# Substitutions in a minibinder against a Limnobacter DUF5675 family protein

The binder covered a loop-rich surface of its target, a DUF5675 family protein from Limnobacter. Charged and glycine-containing loops bordered hydrophobic side chains there, with strand and helix residues completing the site. The binder had 70 residues and four helices.

Target sequence: MTEGYIIYVNRRWQTSESTISDFYIEGTDLKGYVLEEKGPSSAQARMQLRIPVGEYNLVWHRGGRFGKQVPKLFNAQVSPGRLILIHPGNDAKDTEGCLIVGQSRKVNRVEGSKLKFDQLMKLLEPTDLSKSKLIISEDFQ

Starting binder: MSEEEKLKEYYKKLGKLYKKFIKRLKKRDPKEAKEAEELSRRPGKYPLAIFLYGDPEDEKELEKLKKEFD

In silico complex, binder last:
Amino acid sequence: MTEGYIIYVNRRWQTSESTISDFYIEGTDLKGYVLEEKGPSSAQARMQLRIPVGEYNLVWHRGGRFGKQVPKLFNAQVSPGRLILIHPGNDAKDTEGCLIVGQSRKVNRVEGSKLKFDQLMKLLEPTDLSKSKLIISEDFQ
Amino acid sequence: MSEEEKLKEYYKKLGKLYKKFIKRLKKRDPKEAKEAEELSRRPGKYPLAIFLYGDPEDEKELEKLKKEFD
Repeated sequence: MTEGYIIYVNRRWQTSESTISDFYIEGTDLKGYVLEEKGPSSAQARMQLRIPVGEYNLVWHRGGRFGKQVPKLFNAQVSPGRLILIHPGNDAKDTEGCLIVGQSRKVNRVEGSKLKFDQLMKLLEPTDLSKSKLIISEDFQ
Repeated sequence: MSEEEKLKEYYKKLGKLYKKFIKRLKKRDPKEAKEAEELSRRPGKYPLAIFLYGDPEDEKELEKLKKEFD
């Protein structure tokens, strides 16, 4: 069994409204795009800004009794209470600092989000998520 | 209908769906309702709150709404 995965999120495009990254997962064919809030980066809650570059731990954020859950990011700068989640969506305004995954990108949005999210969950759910990492870097065009 | 009018109508119906969802959730599990409300202070998070805390009826209604405005 795989101990965990490393998810590489590389910020490539930004506008006054949003940030878009490509992502891939080491050792797999799974790749896509991530939509986040606009910059500059901030660790502070409720700033409507993307989180800082760096390495993040992952833990499941469990929802209600019907068993749904999403990954939550945290590290020394960004507390678990910030509720920075990976989830489906389309627009930057859906994020509030979270990471929205997608199959393709457009200006200030991603598409195919539910499909990509389900692919990611299929990969991560059999694992011990605490052994996985997510690394955010920047290489803007 | 223009794209702007479609978006306005989507958020109007999403808001109604969210209110129904929260009311049903409060009766079912007040602790989960508090968590859902804390997560979804803005309408952009309503679909996520329904995804995480909704029952099959809530999920079905959200999918129906999304298809209507596809």

All structures and outcomes were computed, with each substitution's effect inferred from a modelled complex rather than measured. Each mutant was built on the running best and compared with it. Target residues are labelled as such; all others are the binder's.

## R28K + K45R

R28K + K45R was predicted to weaken binding. At the end of helix 1, R28 had lain against target R65 and F66 and made a backbone hydrogen bond to the former, whereas lysine only grazed it. In helix 3, R45 kept a hydrogen bond to the target T95 backbone and added one to the target L83 backbone, but gave up target H87 and E96. L52 also lost its backbone bond with target G64. Neither substitution could be blamed separately, and the starting design remained the running best.

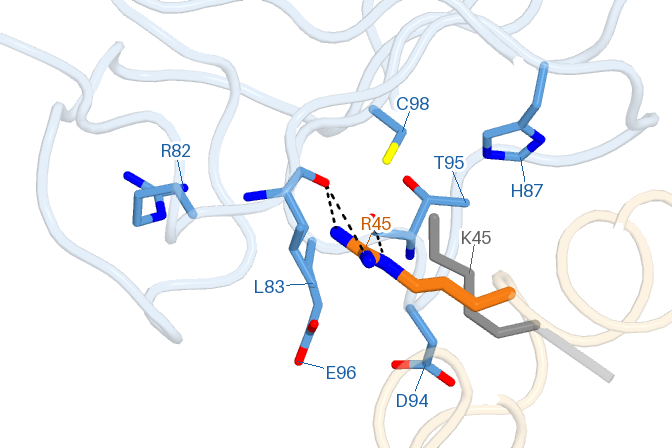
K45R near target L83, H87, T95 and E96, with the old side chain gray, the new one orange and target residues blue. Throughout, dashed lines are the polar contacts of just the one model drawn; a bond that most other predictions lack is treated as absent in the text.

## Y11F + L48F

The predicted effect of Y11F + L48F was negative. Y11, in helix 1, had just brushed target D94, and F11 found no lasting partner. In helix 3, F48 extended leucine's contact with target H87 to target V70 and L85, while F51 lost target V70. The larger ring may have crowded its neighbour, although the missing Y11 hydroxyl could also have mattered.

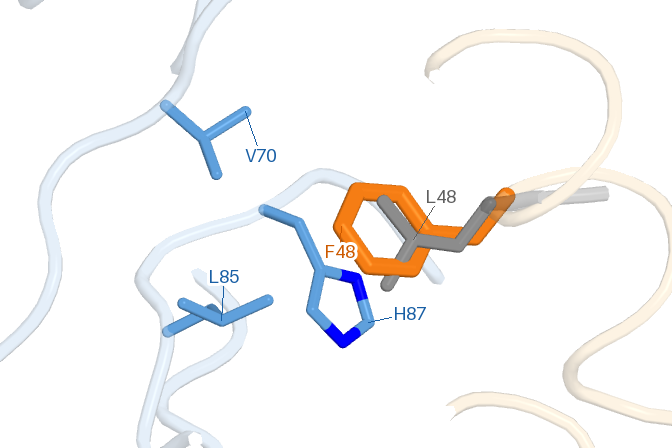
L48F with target V70, L85 and H87.

## L48Q + Y53S

L48Q + Y53S was predicted to diminish binding severely, and the mutant could not be placed reliably on the target. L48 had rested against target H87, and Y53, also in helix 3, had covered target G63 and G64. Replacing both with polar side chains plausibly removed too much nonpolar surface, but there were no dependable new contacts to inspect.

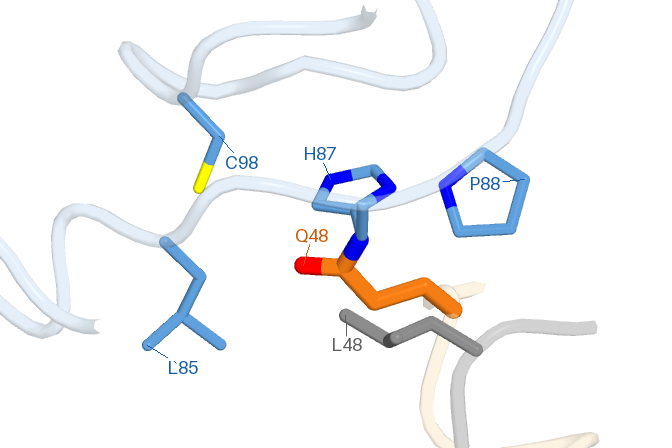
L48Q laid onto the earlier design's pose, near target L85, H87, P88 and C98.

## G44A + P56K

G44A + P56K left predicted binding about the same. In helix 3, alanine turned glycine's glancing approach to target K93 and D94 into contact with the aspartate. In helix 4, lysine lost the contact that P56 had made with target F66. The changes could have offset each other or both been minor, and neither was kept.

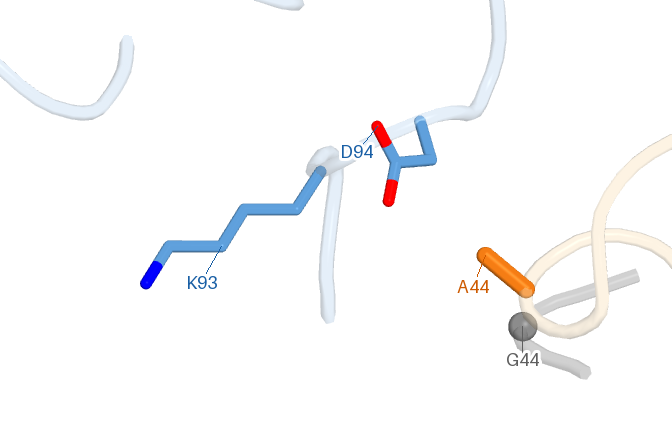
G44A beside target K93 and D94.

## R28Q + L39N

Binding was predicted to weaken with R28Q + L39N. Q28 hydrogen-bonded to target R65 but no longer reached target F66. In helix 2, position 39 left target L83 and, as asparagine, hydrogen-bonded to target H61. K45 also lost its bond to the target T95 backbone. Trading a leucine-to-leucine contact for a polar one may have been costly, since polar groups must shed water to pair.

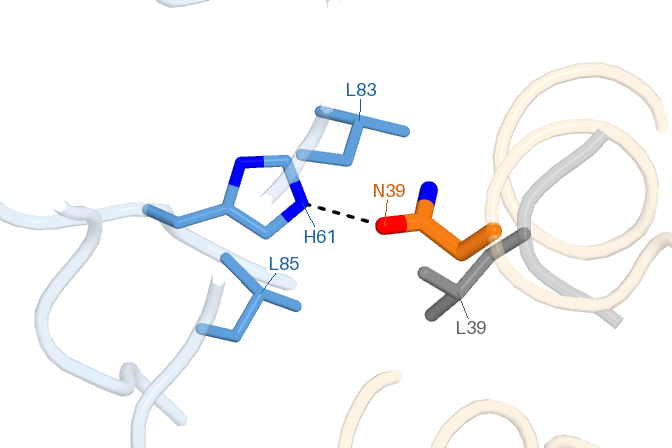
L39N with target H61, L83 and L85.

## R28Q + F51E

R28Q + F51E had a negative predicted effect. F51, in helix 3, had nestled among target K68, V70 and F117; glutamate only skimmed the lysine despite its opposite charge. Q28 scarcely reached target R65, and D29 and E32 lost their polar links to that residue. The lost aromatic packing was a likely contributor, though the loosening around target R65 came with it.

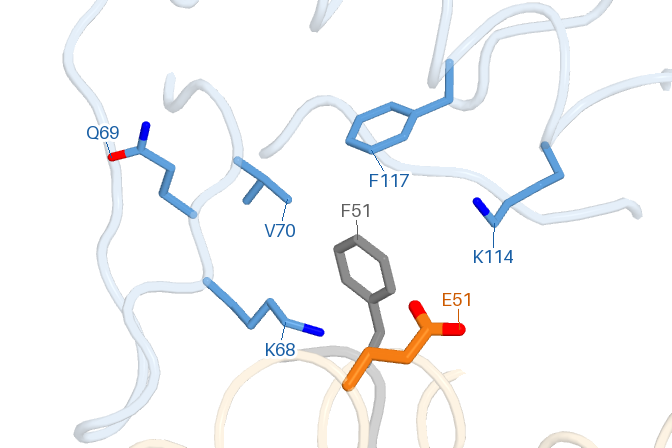
F51E near target K68, V70 and F117.

## K66L

K66L was predicted to strengthen binding. In helix 4, lysine had made no persistent contact. Leucine settled against target G89, and its backbone hydrogen-bonded to target N90. A nonpolar side chain probably suited the exposed glycine better and helped seat the helix. Elsewhere, Y11 gained a hydrogen bond to target D91 and K45 a salt bridge with target E96, while R28 and K45 lost bonds to target R65 and T95, respectively. This mutant became the running best.

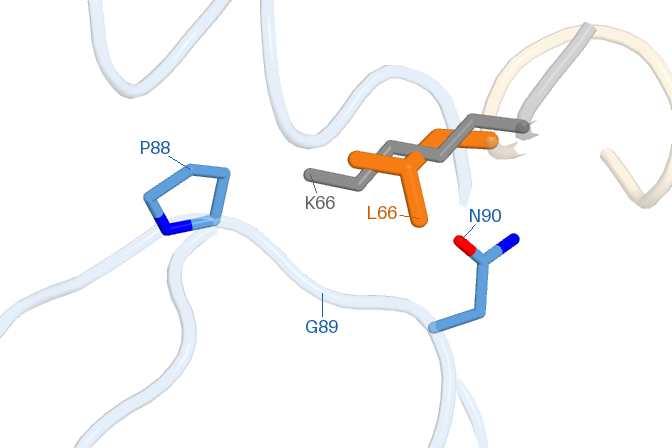
K66L near target P88, G89 and N90, with the old binder laid onto the new pose.

## R41E + K45R

R41E + K45R was predicted to boost binding. R41, in the loop before helix 3, had sat near the similarly positive target R46. Glutamate removed that likely repulsion, though it formed no stable contact in this model. R45 exchanged lysine's salt bridge with target E96 for hydrogen bonds to the backbones of target L83 and T95, a role suited to arginine's branched donor group. K45R had also been part of a mutant predicted to be weaker, so its own contribution was uncertain. Both substitutions entered the running best.

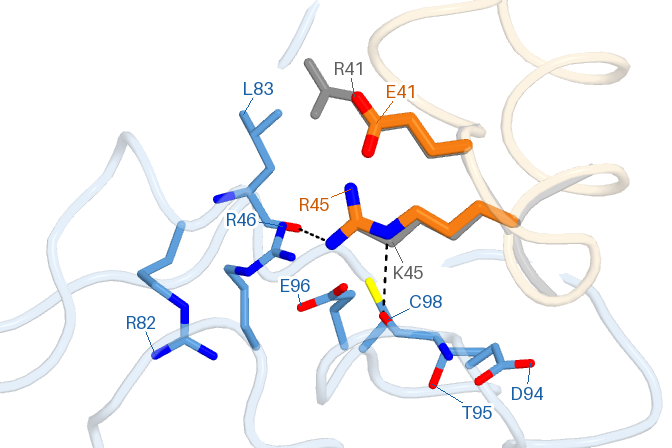
K45R and R41E with target R46, L83, T95 and E96.

## R28Q + R42H

Predicted binding was essentially unchanged by R28Q + R42H. Q28 hydrogen-bonded to target R65, replacing an arginine that had touched target F66 but brought positive charges together. Loop residue H42 stayed against target D94 without arginine's salt bridge. Either the changes balanced or neither arginine was crucial here. The running best stayed as it was.

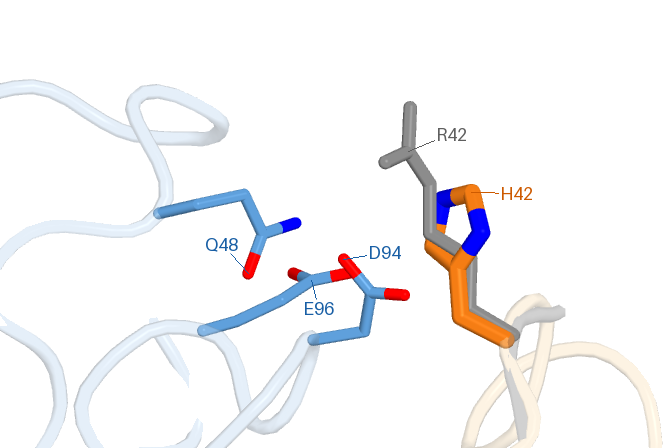
R42H near target Q48, D94 and E96.

## Y11F

On its own, Y11F was predicted to diminish binding. The ring still touched target D91, but without the hydroxyl it could no longer hydrogen-bond to it. L7 lost contact with the same aspartate. This single substitution suggested that the hydroxyl helped hold helix 1 against that loop.

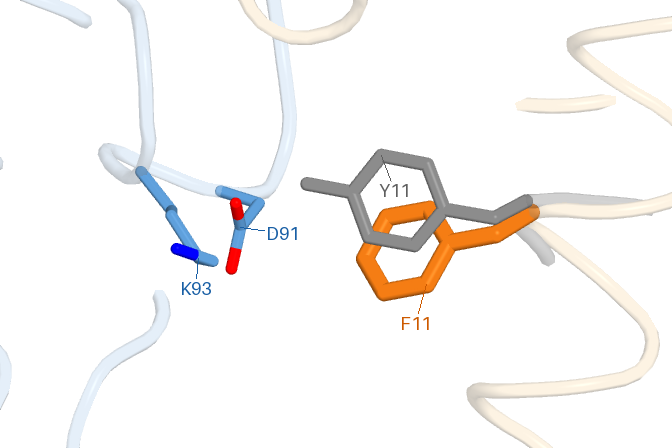
Y11F beside target D91 and K93.

## R28F + L48H

For R28F + L48H, the predicted effect was negative. F28 lay against target R65 instead of target F66. H48 retained target L85 and H87 but lost target V70, which leucine had reached in the running best. F51 and E59 both lost their links to target K114. A polar ring may have fitted this largely hydrophobic patch poorly, though its effect was not isolated.

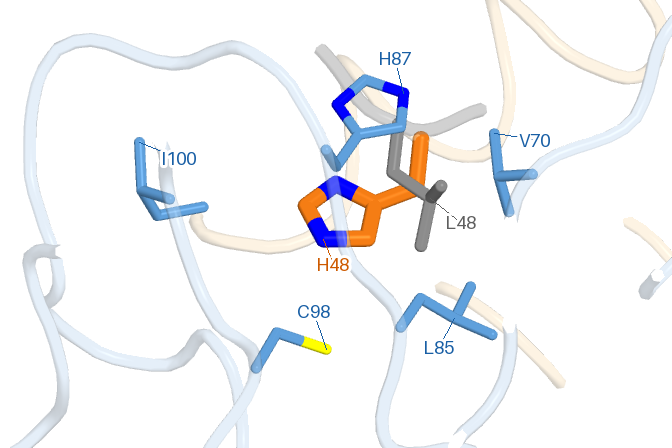
L48H among target V70, L85, H87, C98 and I100.

## L48I + E63I

L48I + E63I was predicted to strengthen binding. Both isoleucines kept their predecessors' partners: target V70, L85 and H87 for position 48, and target K114 for position 63 in helix 4. R45 added a hydrogen bond to the target R82 backbone and contact with target L83, while F51 and E59 let go of target K114. A better nonpolar fit was plausible, but the contacts did not reveal which substitution helped. The pair was carried into the running best.

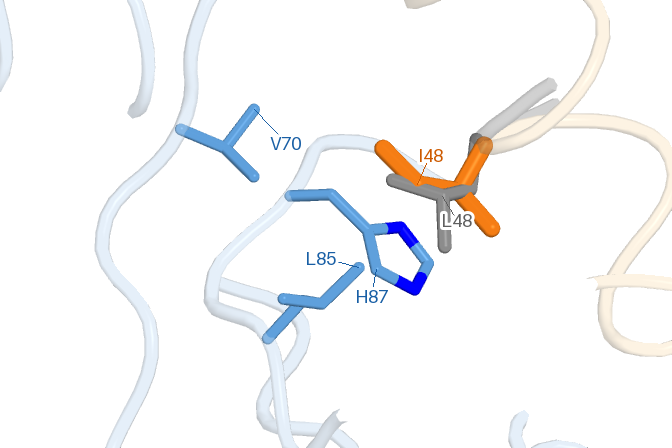
L48I with target V70, L85 and H87.

## Y10S + G44E

A large loss of binding was predicted for Y10S + G44E. Y10, in helix 1, had leaned on target N90, which serine no longer reached. E44 pressed against target K93 and D94, placing its negative charge beside the aspartate's. R45 gained a salt bridge with target E96 but lost its target R82 bond and its packing with target L83. Crowding, repulsion and the missing ring could all have contributed.

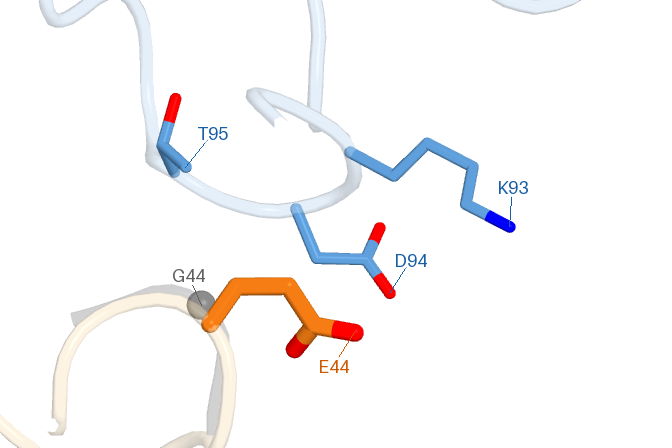
G44E near target K93, D94 and T95.

## E3R

E3R made no appreciable difference to predicted binding. Near the start of helix 1, glutamate had only grazed target R109, and arginine put a positive charge near it. The F69 backbone switched its hydrogen bond from target R109 to target N90. Position 3 seemed too peripheral for its charge to matter much, and the substitution was not retained.

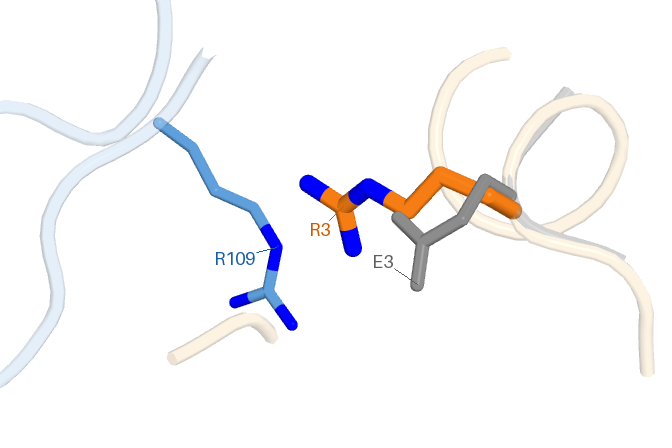
E3R beside target R109.

## F51Q + L52F

F51Q + L52F was predicted to weaken binding sharply. Q51 abandoned target K68, V70 and F117 for target P88. Next to it in helix 3, F52 spread onto target H61 and R62 but lost leucine's backbone bond with target G64. Y53 came away from target G63, and D55 from target F66. As with F51E, losing the ring at position 51 was a likely cause, and extra bulk at 52 may have displaced the target loop.

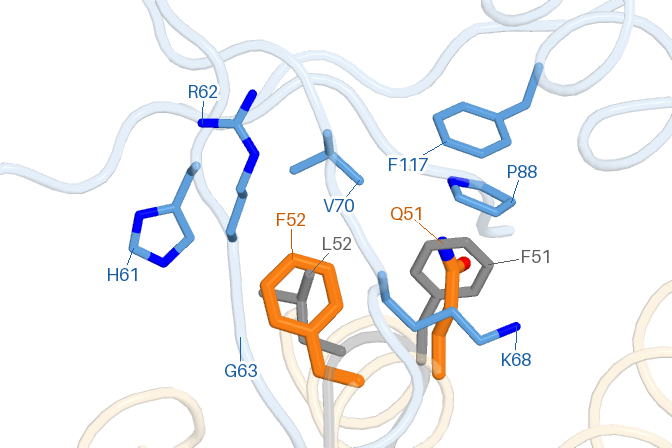
L52F and F51Q with target H61, R62, G63, K68, V70, P88 and F117.

## Y10R

The predicted effect of Y10R was negative. Arginine hydrogen-bonded to target N90 where tyrosine had rested against it. Farther away, R42 lost its salt bridge with target D94 and R28 its packing with target R65. A flexible, charged side chain apparently could not replace the broad ring, in keeping with the mutant that carried Y10S.

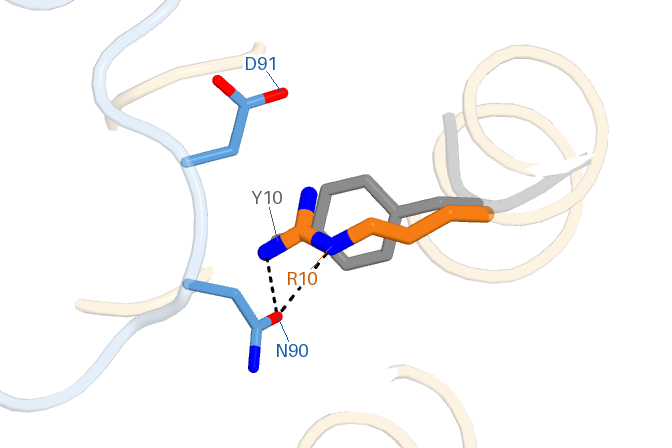
Y10R near target N90 and D91.

## L52A

L52A left predicted binding roughly level. Alanine gave up leucine's contacts with target G63, K68, Q69 and V70 but preserved the backbone bond with target G64. F51 gained a backbone bond with target K68 and contacts with target P88 and K114, perhaps compensating. Backbone placement seemed to matter more here than side-chain size. The running best kept leucine.

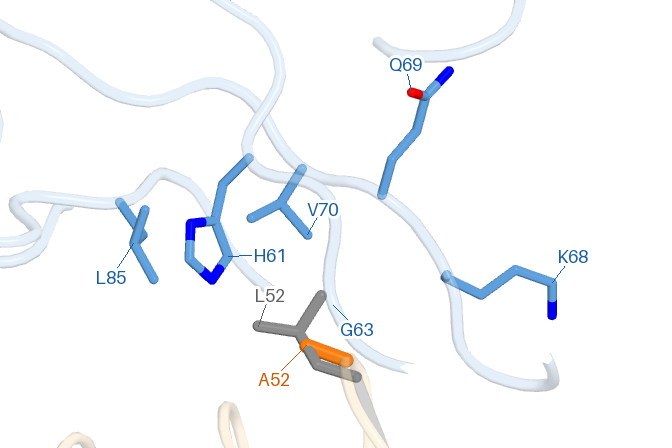
L52A with target H61, G63, K68, Q69, V70 and L85.

## G44A

Alone, G44A was predicted to diminish binding. The added methyl met target D94 and T95, which glycine had only skirted. R45 lost its bond to the target R82 backbone, as it had alongside G44E, and L66 lost contact with target G89. Even a small side chain may have nudged helix 3 out of place. The earlier neutral result had included P56K and preceded R45, so the cost could depend on context.

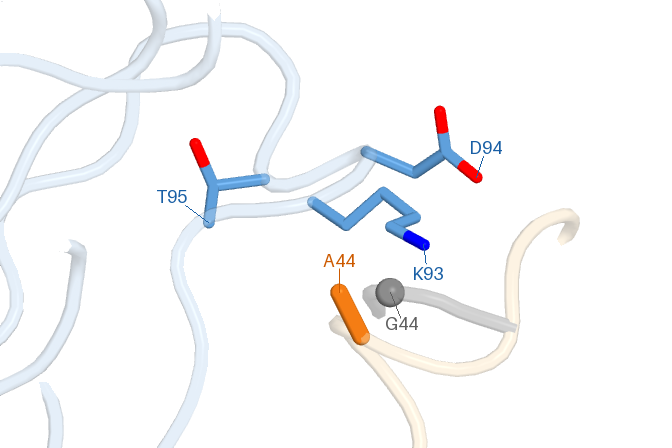
G44A beside target K93, D94 and T95.

## What the target wants from a binder

The best design overall carried R41E + K45R + L48I + E63I + K66L. It was predicted to bind far better than the start, with a confidently modelled interface.

Final binder: MSEEEKLKEYYKKLGKLYKKFIKRLKKRDPKEAKEAEELSERPGRYPIAIFLYGDPEDEKELIKLLKEFD

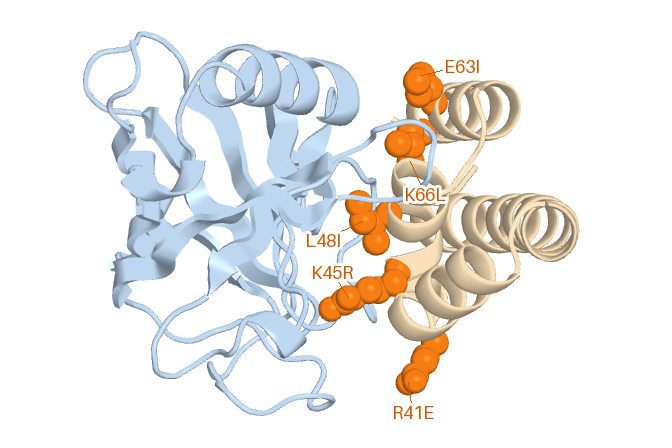
The whole final complex, with the target pale blue, the binder pale orange and side chains that differ from the start as orange spheres.

The predictions favored a nonpolar core on helix 3: an aliphatic side chain at 48 against target V70, L85 and H87, and phenylalanine at 51 against target K68, V70 and F117. Y53 covered target G63 and G64, and position 52, whether leucine or alanine, bonded to target G64 through its backbone. Mutants with polar residues at 48, 51 or 53, or phenylalanine at 48 or 52, were all predicted to be weaker, though each carried a second substitution.

Single substitutions gave the clearest guidance, around the target loop from G89 to T95. There the predictions favored leucine at 66, tyrosine at 10, a tyrosine at 11 to hydrogen-bond with target D91, and glycine at 44.

At the edges, paired substitutions supported arginine at 45 for bonding to the backbones of target R82, L83 and T95, isoleucine at 63 against target K114, and glutamate at 41, which formed a salt bridge with target R46 in the final model. The predictions argued against a positive charge at 41, added bulk or negative charge at 44, and giving up nonpolar packing merely to gain a hydrogen bond.